The target is a DUF1059 domain-containing protein from the Haloferacales, an order of salt-loving archaea. The site is an acidic helix, the loop that follows it and the start of the next helix.

Target sequence: MDRNIVYIGDCLYECGFSVSVGNEDQAVEQLCEHHWDTHRLAIDPLDVSQFLQRRSYHGGRRSTNVSSKGLLS

The binder is an antibody Fv with heavy (HC) and light (LC) chains, starting as: VH: EVKLVESGEGLVKPGGSLKLSCAASGFTFKYSEMSWVRQTPEKRLDWVAYISLIGSRTYYADTVKGRFTISRDNARNTLYLQMSSLKSEDTAMYYCTRDIPVNGRLLTDVWGTGTTVTVSS VL: DIVMTQSQKFMSTSVGDRVSVTCKASQNIENFLAWYQQKSGQSPKVVIYSASNRYSGVPDRFTGSGSGTDFTLTISNVQSEDLAEYFCHQNYTRPTTFGGGTKLEIK

Modelled complex:
């Protein structure tokens, strides 16, 4: 039951690609796949998971939970 | 300790089917892309199949496309290879492998112990 | 597909010697090459990645060199436990492909 949580992440190259989905593992995979498809870069899924923003929705209102500083190294 | 252990070895007639399993431990399985690689009796190494983190993408060597299916169960830390319409040239030692990102490409850094598939009339 | 060629199928050497195993790619693969060691009855193990980086736990007598199309694995001060087959592997593009292997024999 992940309908109340949305995982959001942006391309590390800021190319305009973003994910917004209710499943964390799917968000990680989509970001990893984007980076390979668009930038020919295999990136570490663990780093991606730490970048994701979590937004919770309760009764039609949302809250954002920033889970990590997820910086490029 | 990172470990990959294959099972499901068998002797199968041409046209038969076999399912291989690979038990993974010592790392976060769902964050690793995985492959199957086989080694023929002549010792040639051939990549067989690849699967993404949650399985939304799979790729196959041309020689097995349409006959083999790679899958994974991340809750059970297990990789699978379903083989159908087996041919004598599929005879090999099959290895489960972990692929990790290094310098922007996937490196195969850990190999399982291997399991033998023999296809013989 | 990128063809990886190891022209020497067998090499014979003695403990303490230096030996070089070569690998040639059919096109430029930059430095996206790994070397694997396979001892009899065992699965392959990565020795070198990114053409020249030693994998964790690999003795410093193993060195990798080259880029583009021509690559070399050099083993200095060869030891009896280095008896194995050595494969190169390109991870530049899919499908990833292996060399045919070079079997190192220790006298």
């Amino acid at each position: 039951m992940d309908r109340n949580i949305v995982y959001i992440g942006d391309c590390l190259y800021e190319c305009g690609f973003s994910v917004s989905v209710g499943n964390e593992d799917q968000a990680v995979e989509q970001l990893c796949e984007h980076h390979w498809d668009t930038h020919r870069l295999a990136i570490d899924p663990l780093d991606v998971s730490q970048f994701l923003q979590r937004r919770s929705y309760h009764g039609g209102r949302r809250s954002t939970n920033v889970s990590s500083k997820g910086l490029l190294s | 300790e990172v470990k990959l252990v294959e099972s499901g070895e068998g002797l199968v007639k041409p046209g038969g089917s076999l399912k291989l399993s690979c038990a993974a431990s010592g790392f976060t399985f769902k964050y690793s892309e995985m492959s199957w690689v086989r080694q023929t009796p002549e010792k040639r190494l051939d990549w067989v199949a690849y699967i993404s983190l949650i399985g939304s993408r799979t790729y196959y060597a041309d020689t097995v496309k349409g006959r083999f299916t790679i899958s994974r169960d991340n809750a059970r830390n297990t990789l699978y290879l379903q083989m159908s319409s087996l041919k004598s040239e599929d005879t090999a030692m099959y290895y489960c492998t972990r692929d990790i990102p290094v310098n922007g490409r996937l490196l195969t850094d850990v190999w399982g112990t291997g399991t033998t598939v023999t296809v013989s009339s | 597909d990128i063809v990886m060629t190891q022209s020497q199928k067998f090499m014979s050497t003695s403990v303490g010697d230096r030996v070089s195993v070569t690998c040639k790619a059919s096109q430029n693969i930059e430095n996206f090459l790994a070397w694997y060691q396979q001892k009899s009855g065992q699965s392959p193990k990565v020795v070198i990645y990114s053409a020249s980086n030693r994998y964790s736990g690999v003795p410093d007598r193993f060195t990798g060199s080259g880029s583009g199309t021509d690559f070399t694995l050099t083993i200095s001060n060869v030891q009896s436990e280095d008896l194995a087959e050595y494969f190169c592997h390109q991870n530049y593009t899919r499908p990833t492909t292996f060399g045919g292997g070079t079997k190192l024999e220790i006298k």

Numbering is sequential along each chain. All structures and binding outcomes here come from computing and assessing modelled complexes, not from measurement. The starting design is our first lead.

Problem: How does HC S52P, S56P and R57Y look for binding?

Solution: Very poor; predicted binding deteriorates sharply. In the current lead, both serines hydrogen-bond to target Glu29, and HC Arg57 forms salt bridges with target Glu33 and Asp37. The variant cannot be placed reliably, but proline has no hydroxyl or backbone NH to donate and tyrosine has no positive charge, so these acids probably lose their partners.

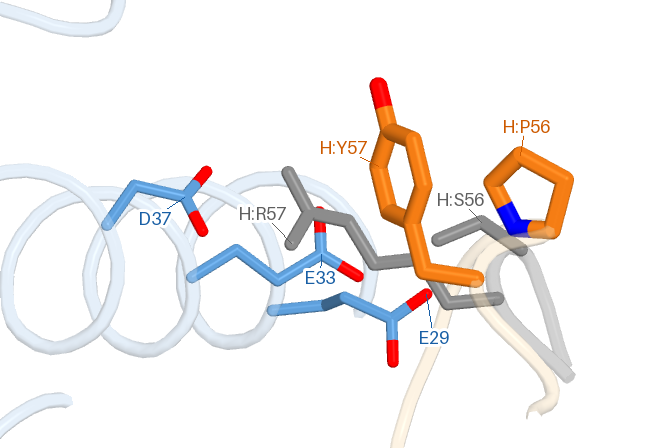
HC R57Y and S56P overlaid on the lead's pose, with old side chains gray, new ones orange and target Glu29, Glu33 and Asp37 blue. Throughout, dashed lines are the polar contacts of just the one model drawn; the text follows the consensus of the predictions, so the two can differ.

Problem: Would HC I54V be preferred over the current lead for engaging the target?

Solution: No, the lead is predicted to bind better. HC Ile54 rests against target Asp25, Gln26 and Glu29. Valine is one carbon smaller and may cover that patch less well, though its pose is uncertain.

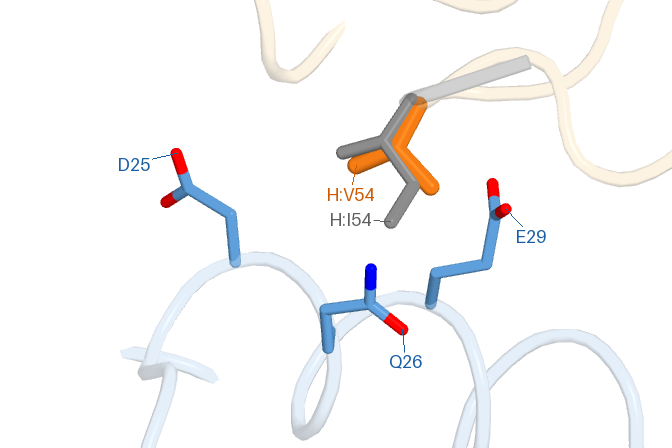
HC I54V beside target Asp25, Gln26 and Glu29.

Problem: Does LC P95V leave binding increased, decreased or unchanged?

Solution: Increased, by prediction, and this variant becomes the current lead. Neither residue touches the target consistently, but neighbouring LC Arg94 now lies against target Trp36. Removing proline's constraint may let the loop settle differently.

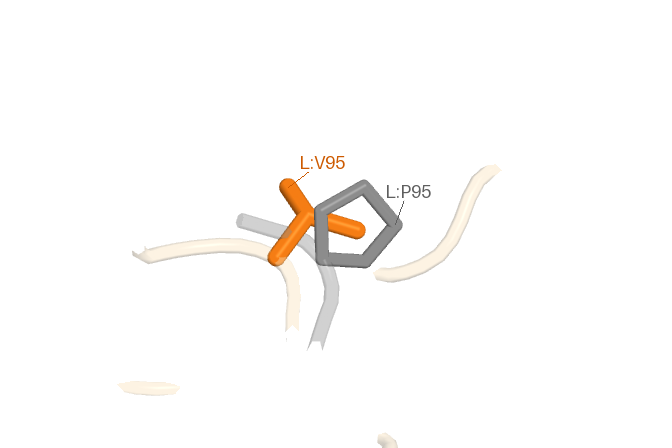
LC P95V, with no target residue close enough to draw.

Problem: How does the combination HC G55E, S56K and P101R look?

Solution: Very poor; modelled binding falls steeply, and no dependable pose emerges. In the lead, HC Gly55 grazes target Glu29, HC Ser56 hydrogen-bonds to it, and HC Pro101 sits against target Ala42, Ile43 and Asp44. An added acid near the helix, a lost hydroxyl and a bulky arginine could each contribute.

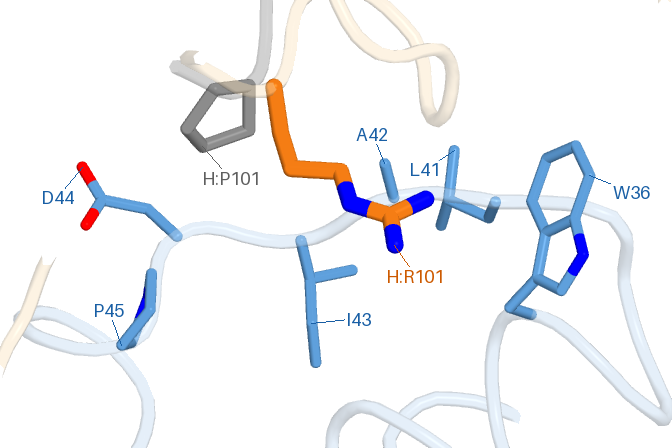
HC P101R overlaid on the lead's pose, near target Trp36, Ala42, Ile43 and Asp44.

Problem: Would HC G104E with LC V95P be preferred over the current lead?

Solution: No, the lead is expected to bind far better. HC Glu104 keeps glycine's backbone hydrogen bond to target Ala42 and adds contact with target Leu41, so the contacts do not explain the drop. The variant does undo the helpful LC substitution, and it brings negative charge to an acidic target.

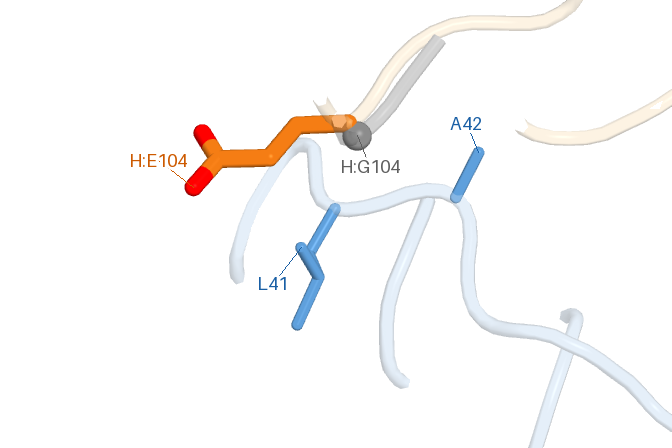
HC G104E beside target Leu41 and Ala42.

Problem: Is binding increased, decreased or unchanged by HC Y31G?

Solution: Greatly decreased, in the prediction. The ring of HC Tyr31 covers target Pro45 and Leu46. The variant's placement is unresolved, but glycine has no side chain and presumably leaves this hydrophobic patch bare.

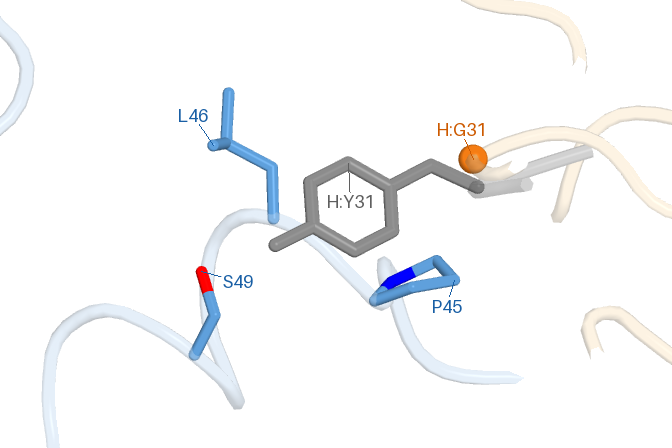
HC Y31G overlaid on the lead's pose, near target Pro45, Leu46 and Ser49.

Problem: How does HC G55H look for binding?

Solution: Very poor; computed binding is much weaker, with no trustworthy pose. HC Gly55 only brushes target Glu29, so lost contact explains little. Glycine permits backbone angles that other residues resist, and this turn may need them to position its neighbours.

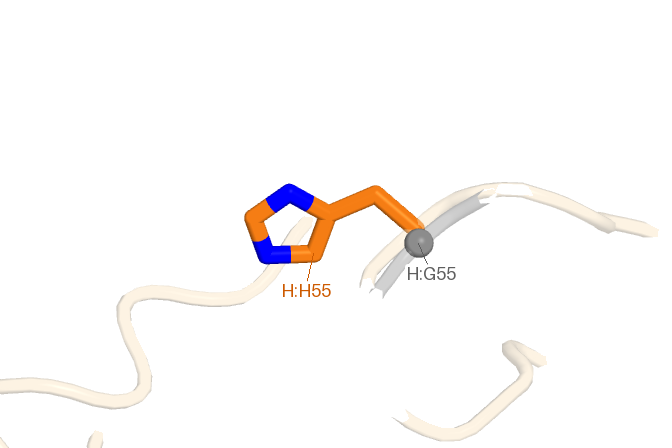
HC G55H, with no target residue near enough to show.

Problem: Would HC L53G with LC R94D engage the target better than the current lead?

Solution: No, predicted binding strongly favors the lead. There, HC Leu53 nestles against target Glu29 and Pro45, and LC Arg94 leans on target Trp36. The new contacts are uncertain, but glycine removes hydrophobic bulk, while aspartate puts a short acid near an already negative surface.

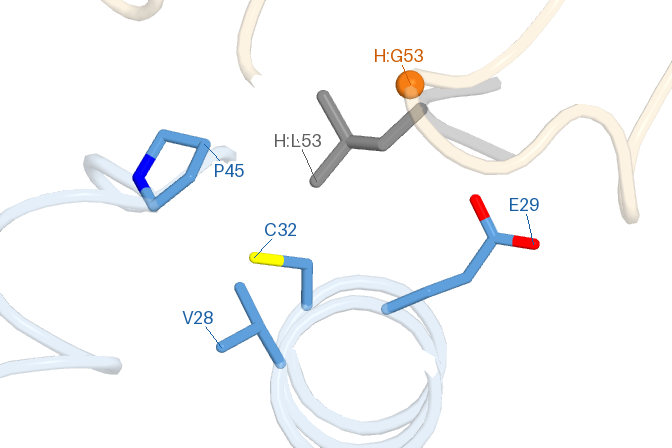
HC L53G overlaid on the lead's pose, near target Val28, Glu29, Cys32 and Pro45.

Problem: Do HC K30M and R105I increase binding, decrease it or leave it unchanged?

Solution: They decrease predicted binding heavily. HC Lys30 forms a salt bridge with target Asp25, while HC Arg105 touches target Trp36 and hydrogen-bonds to the backbone of target Arg40. No clear pose results, but neither hydrophobic replacement could supply those side-chain polar bonds.

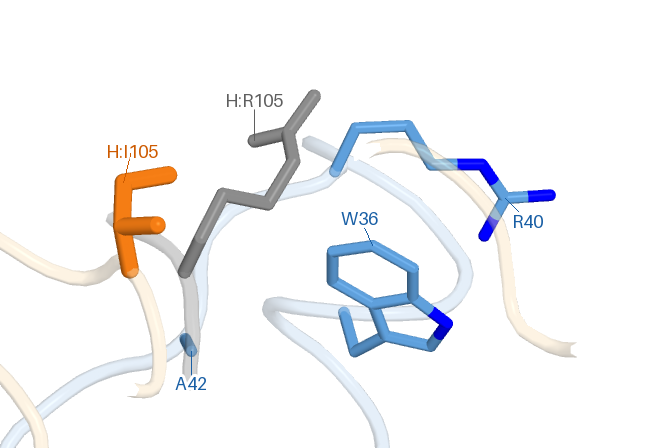
HC R105I overlaid on the lead's pose, near target Trp36, Arg40 and Ala42.

Problem: How do HC G55R, S56M and R57Y look together?

Solution: Very poor; expected binding drops a long way, and the pose is doubtful. The substitutions remove the turn's glycine, a hydroxyl bonded to target Glu29 and the charge paired with target Glu33 and Asp37. A new arginine at HC 55 apparently cannot compensate.

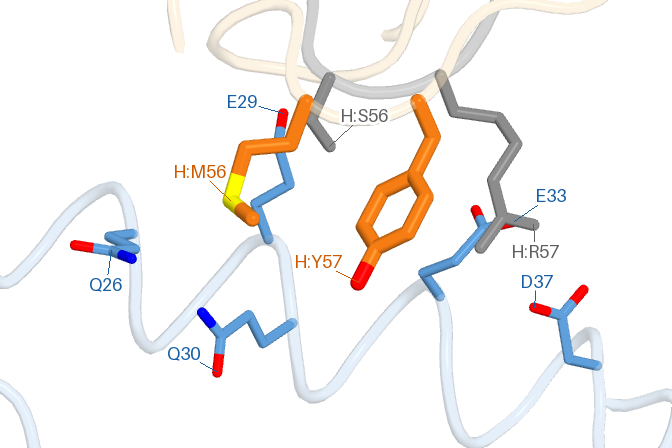
HC R57Y and S56M near target Gln26, Glu29, Glu33 and Asp37.

Problem: Would HC S52R be preferred over the current lead?

Solution: No, the lead binds better in the model. Arginine trades serine's hydrogen bond to target Glu29 for packing and for salt bridges with target Glu33 and Asp37. LC Arg94 also gains a bridge to that aspartate, but HC Arg57 loses its own. The arginines may be competing for the same acids.

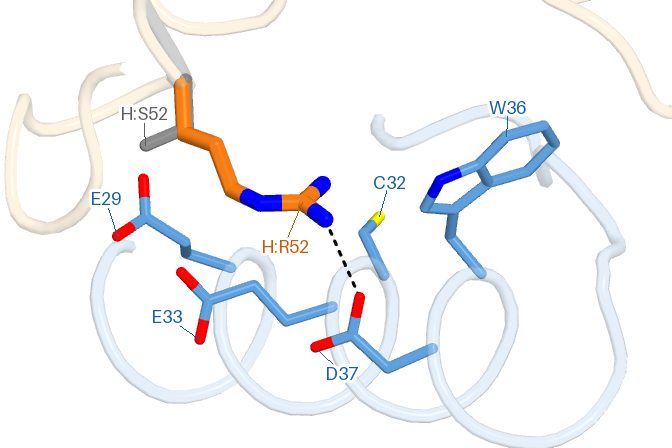
HC S52R beside target Glu29, Glu33, Trp36 and Asp37.

Problem: With HC L53V and I54A plus LC R94N, is binding increased, decreased or unchanged?

Solution: Computed binding is greatly decreased. The two HC residues normally pack around target Glu29 and bond to it through their backbones, while LC Arg94 meets target Trp36. All three replacements are smaller, suggesting lost packing, although no reliable pose confirms it.

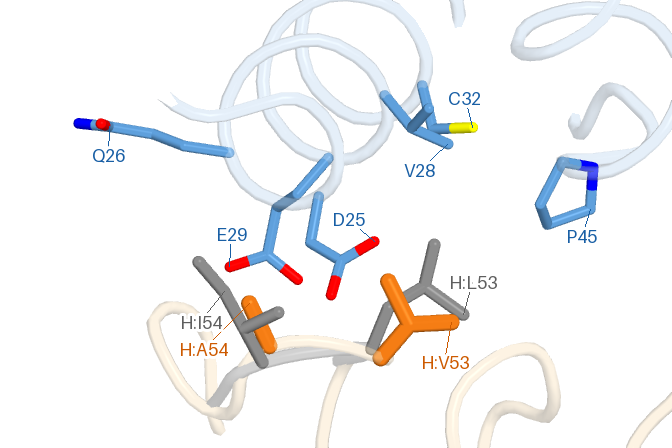
HC L53V and I54A overlaid on the lead's pose, near target Asp25, Gln26, Glu29 and Pro45.

Problem: How does HC P101L look for binding?

Solution: Very poor; predicted binding worsens greatly. Leucine touches target Ala42, Ile43 and Asp44, as proline does. HC Arg105 loses its hold on target Trp36 and Arg40, while LC Phe32 and Tyr92 gain contacts there. That exchange does not clearly explain the loss; leucine may simply be too bulky against the target loop.

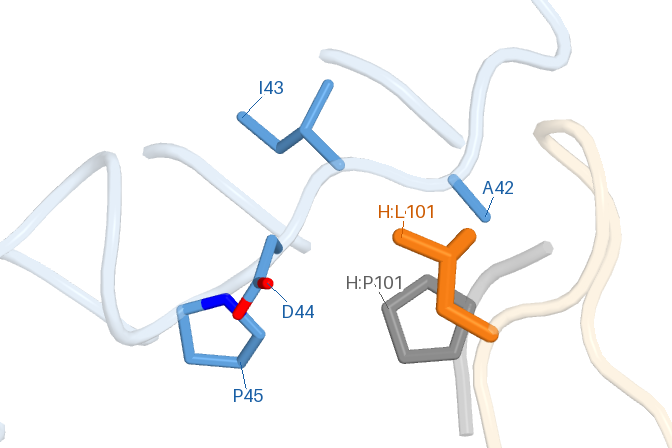
HC P101L beside target Ala42, Ile43, Asp44 and Pro45.

Problem: Would HC Y31R with G104S be preferred over the current lead?

Solution: Yes, it is predicted to bind better, and both substitutions join LC P95V in the lead. HC Arg31 keeps tyrosine's contacts with target Pro45 and Leu46, reaches target Val28 and forms a salt bridge with target Asp25. Its long stem and charged tip seem suited to a greasy patch with an acidic edge. HC Ser104 keeps the backbone bond to target Ala42 and touches target Leu41 without adding charge. Neither substitution can be credited separately.

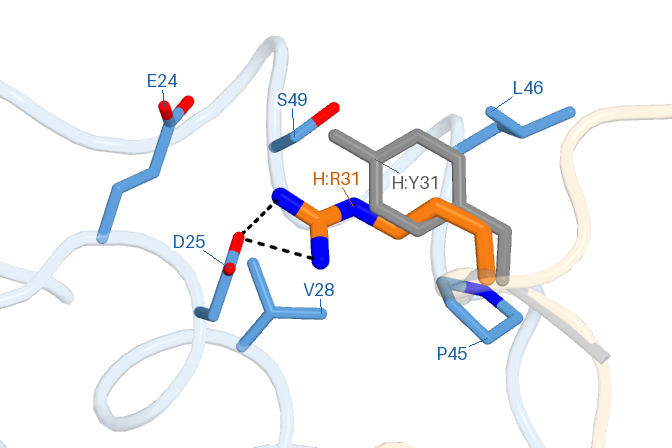
HC Y31R beside target Asp25, Val28, Pro45 and Leu46.

Problem: Is binding increased, decreased or unchanged by HC S56N and R57N with LC R94M?

Solution: Sharply decreased, as modelled. HC Asn56 hydrogen-bonds to target Gln26 and Glu29, HC Asn57 bonds to target Glu33, and LC Met94 still touches target Trp36. A close approach between HC Glu33 and target Glu33 even disappears. But both arginines' salt bridges are gone, suggesting that neutral contacts cannot replace charge here.

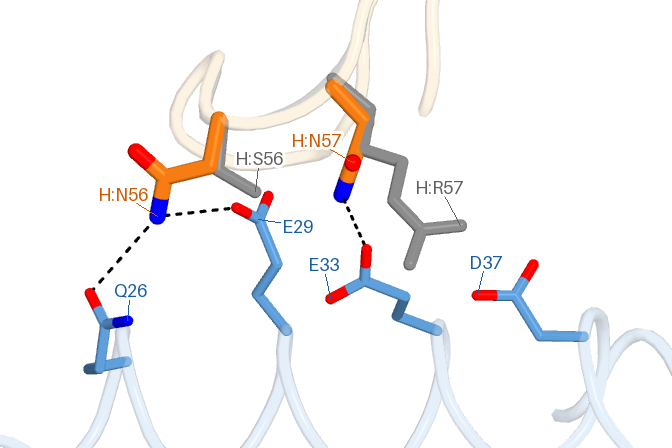
HC R57N and S56N near target Gln26, Glu29, Glu33 and Asp37.

Problem: How do HC R57K, P101A and L106Y look for binding?

Solution: Promising: predicted binding improves, and all three are carried forward. HC Lys57 keeps the salt bridge to target Asp37, though it now only packs against target Glu33. HC Ala101 retains proline's contacts, and HC Tyr106 reaches target Trp36 as well as the Ala42 that leucine touches. HC Tyr50 gains a hydrogen bond to target Glu33, and a backbone bond to target Glu29 passes from HC Ser56 to HC Gly55. Meanwhile, HC Ser104 and Arg105 release target Leu41 and Trp36, respectively. The new aromatic packing may help, but the gain belongs to the set.

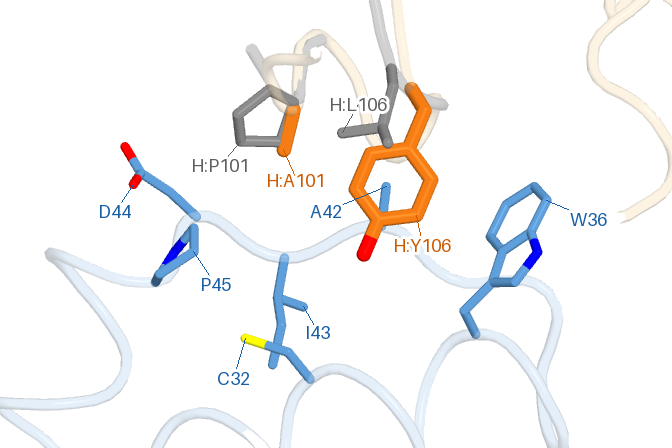
HC P101A and L106Y near target Trp36, Ala42, Ile43 and Asp44.

This variant is the best overall and is predicted to bind far better than the start. It carries HC Y31R, R57K, P101A, G104S and L106Y, plus LC P95V.

Final sequence: VH: EVKLVESGEGLVKPGGSLKLSCAASGFTFKRSEMSWVRQTPEKRLDWVAYISLIGSKTYYADTVKGRFTISRDNARNTLYLQMSSLKSEDTAMYYCTRDIAVNSRYLTDVWGTGTTVTVSS VL: DIVMTQSQKFMSTSVGDRVSVTCKASQNIENFLAWYQQKSGQSPKVVIYSASNRYSGVPDRFTGSGSGTDFTLTISNVQSEDLAEYFCHQNYTRVTTFGGGTKLEIK

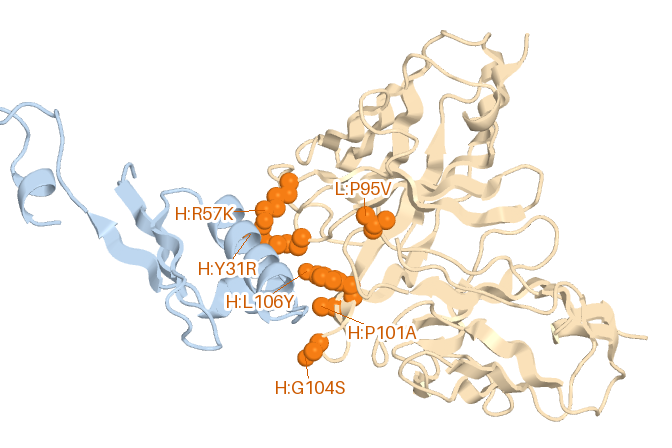
The final complex, with the target pale blue, the binder pale orange and side chains that differ from the start as orange spheres.

The predictions favor well-placed positive charge along the acidic helix: HC 30 and 31 facing target Asp25, and HC 57 and LC 94 facing target Glu33 and Asp37. Around target Glu29, they favor serines at HC 52 and 56, full-sized hydrophobic side chains at HC 53 and 54, and glycine at HC 55. Against the target loop, the preferred designs have compact residues at HC 101 and 104, with tyrosine at HC 106 reaching target Trp36, while valine at LC 95 seems to help indirectly. Several of these preferences rest on grouped substitutions and remain tentative.

The predictions argue against adding acids, neutralizing salt bridges, trimming the packing side chains at HC 31, 53 and 54, or placing bulk at HC 52, 55 or 101, even when that bulk is positively charged.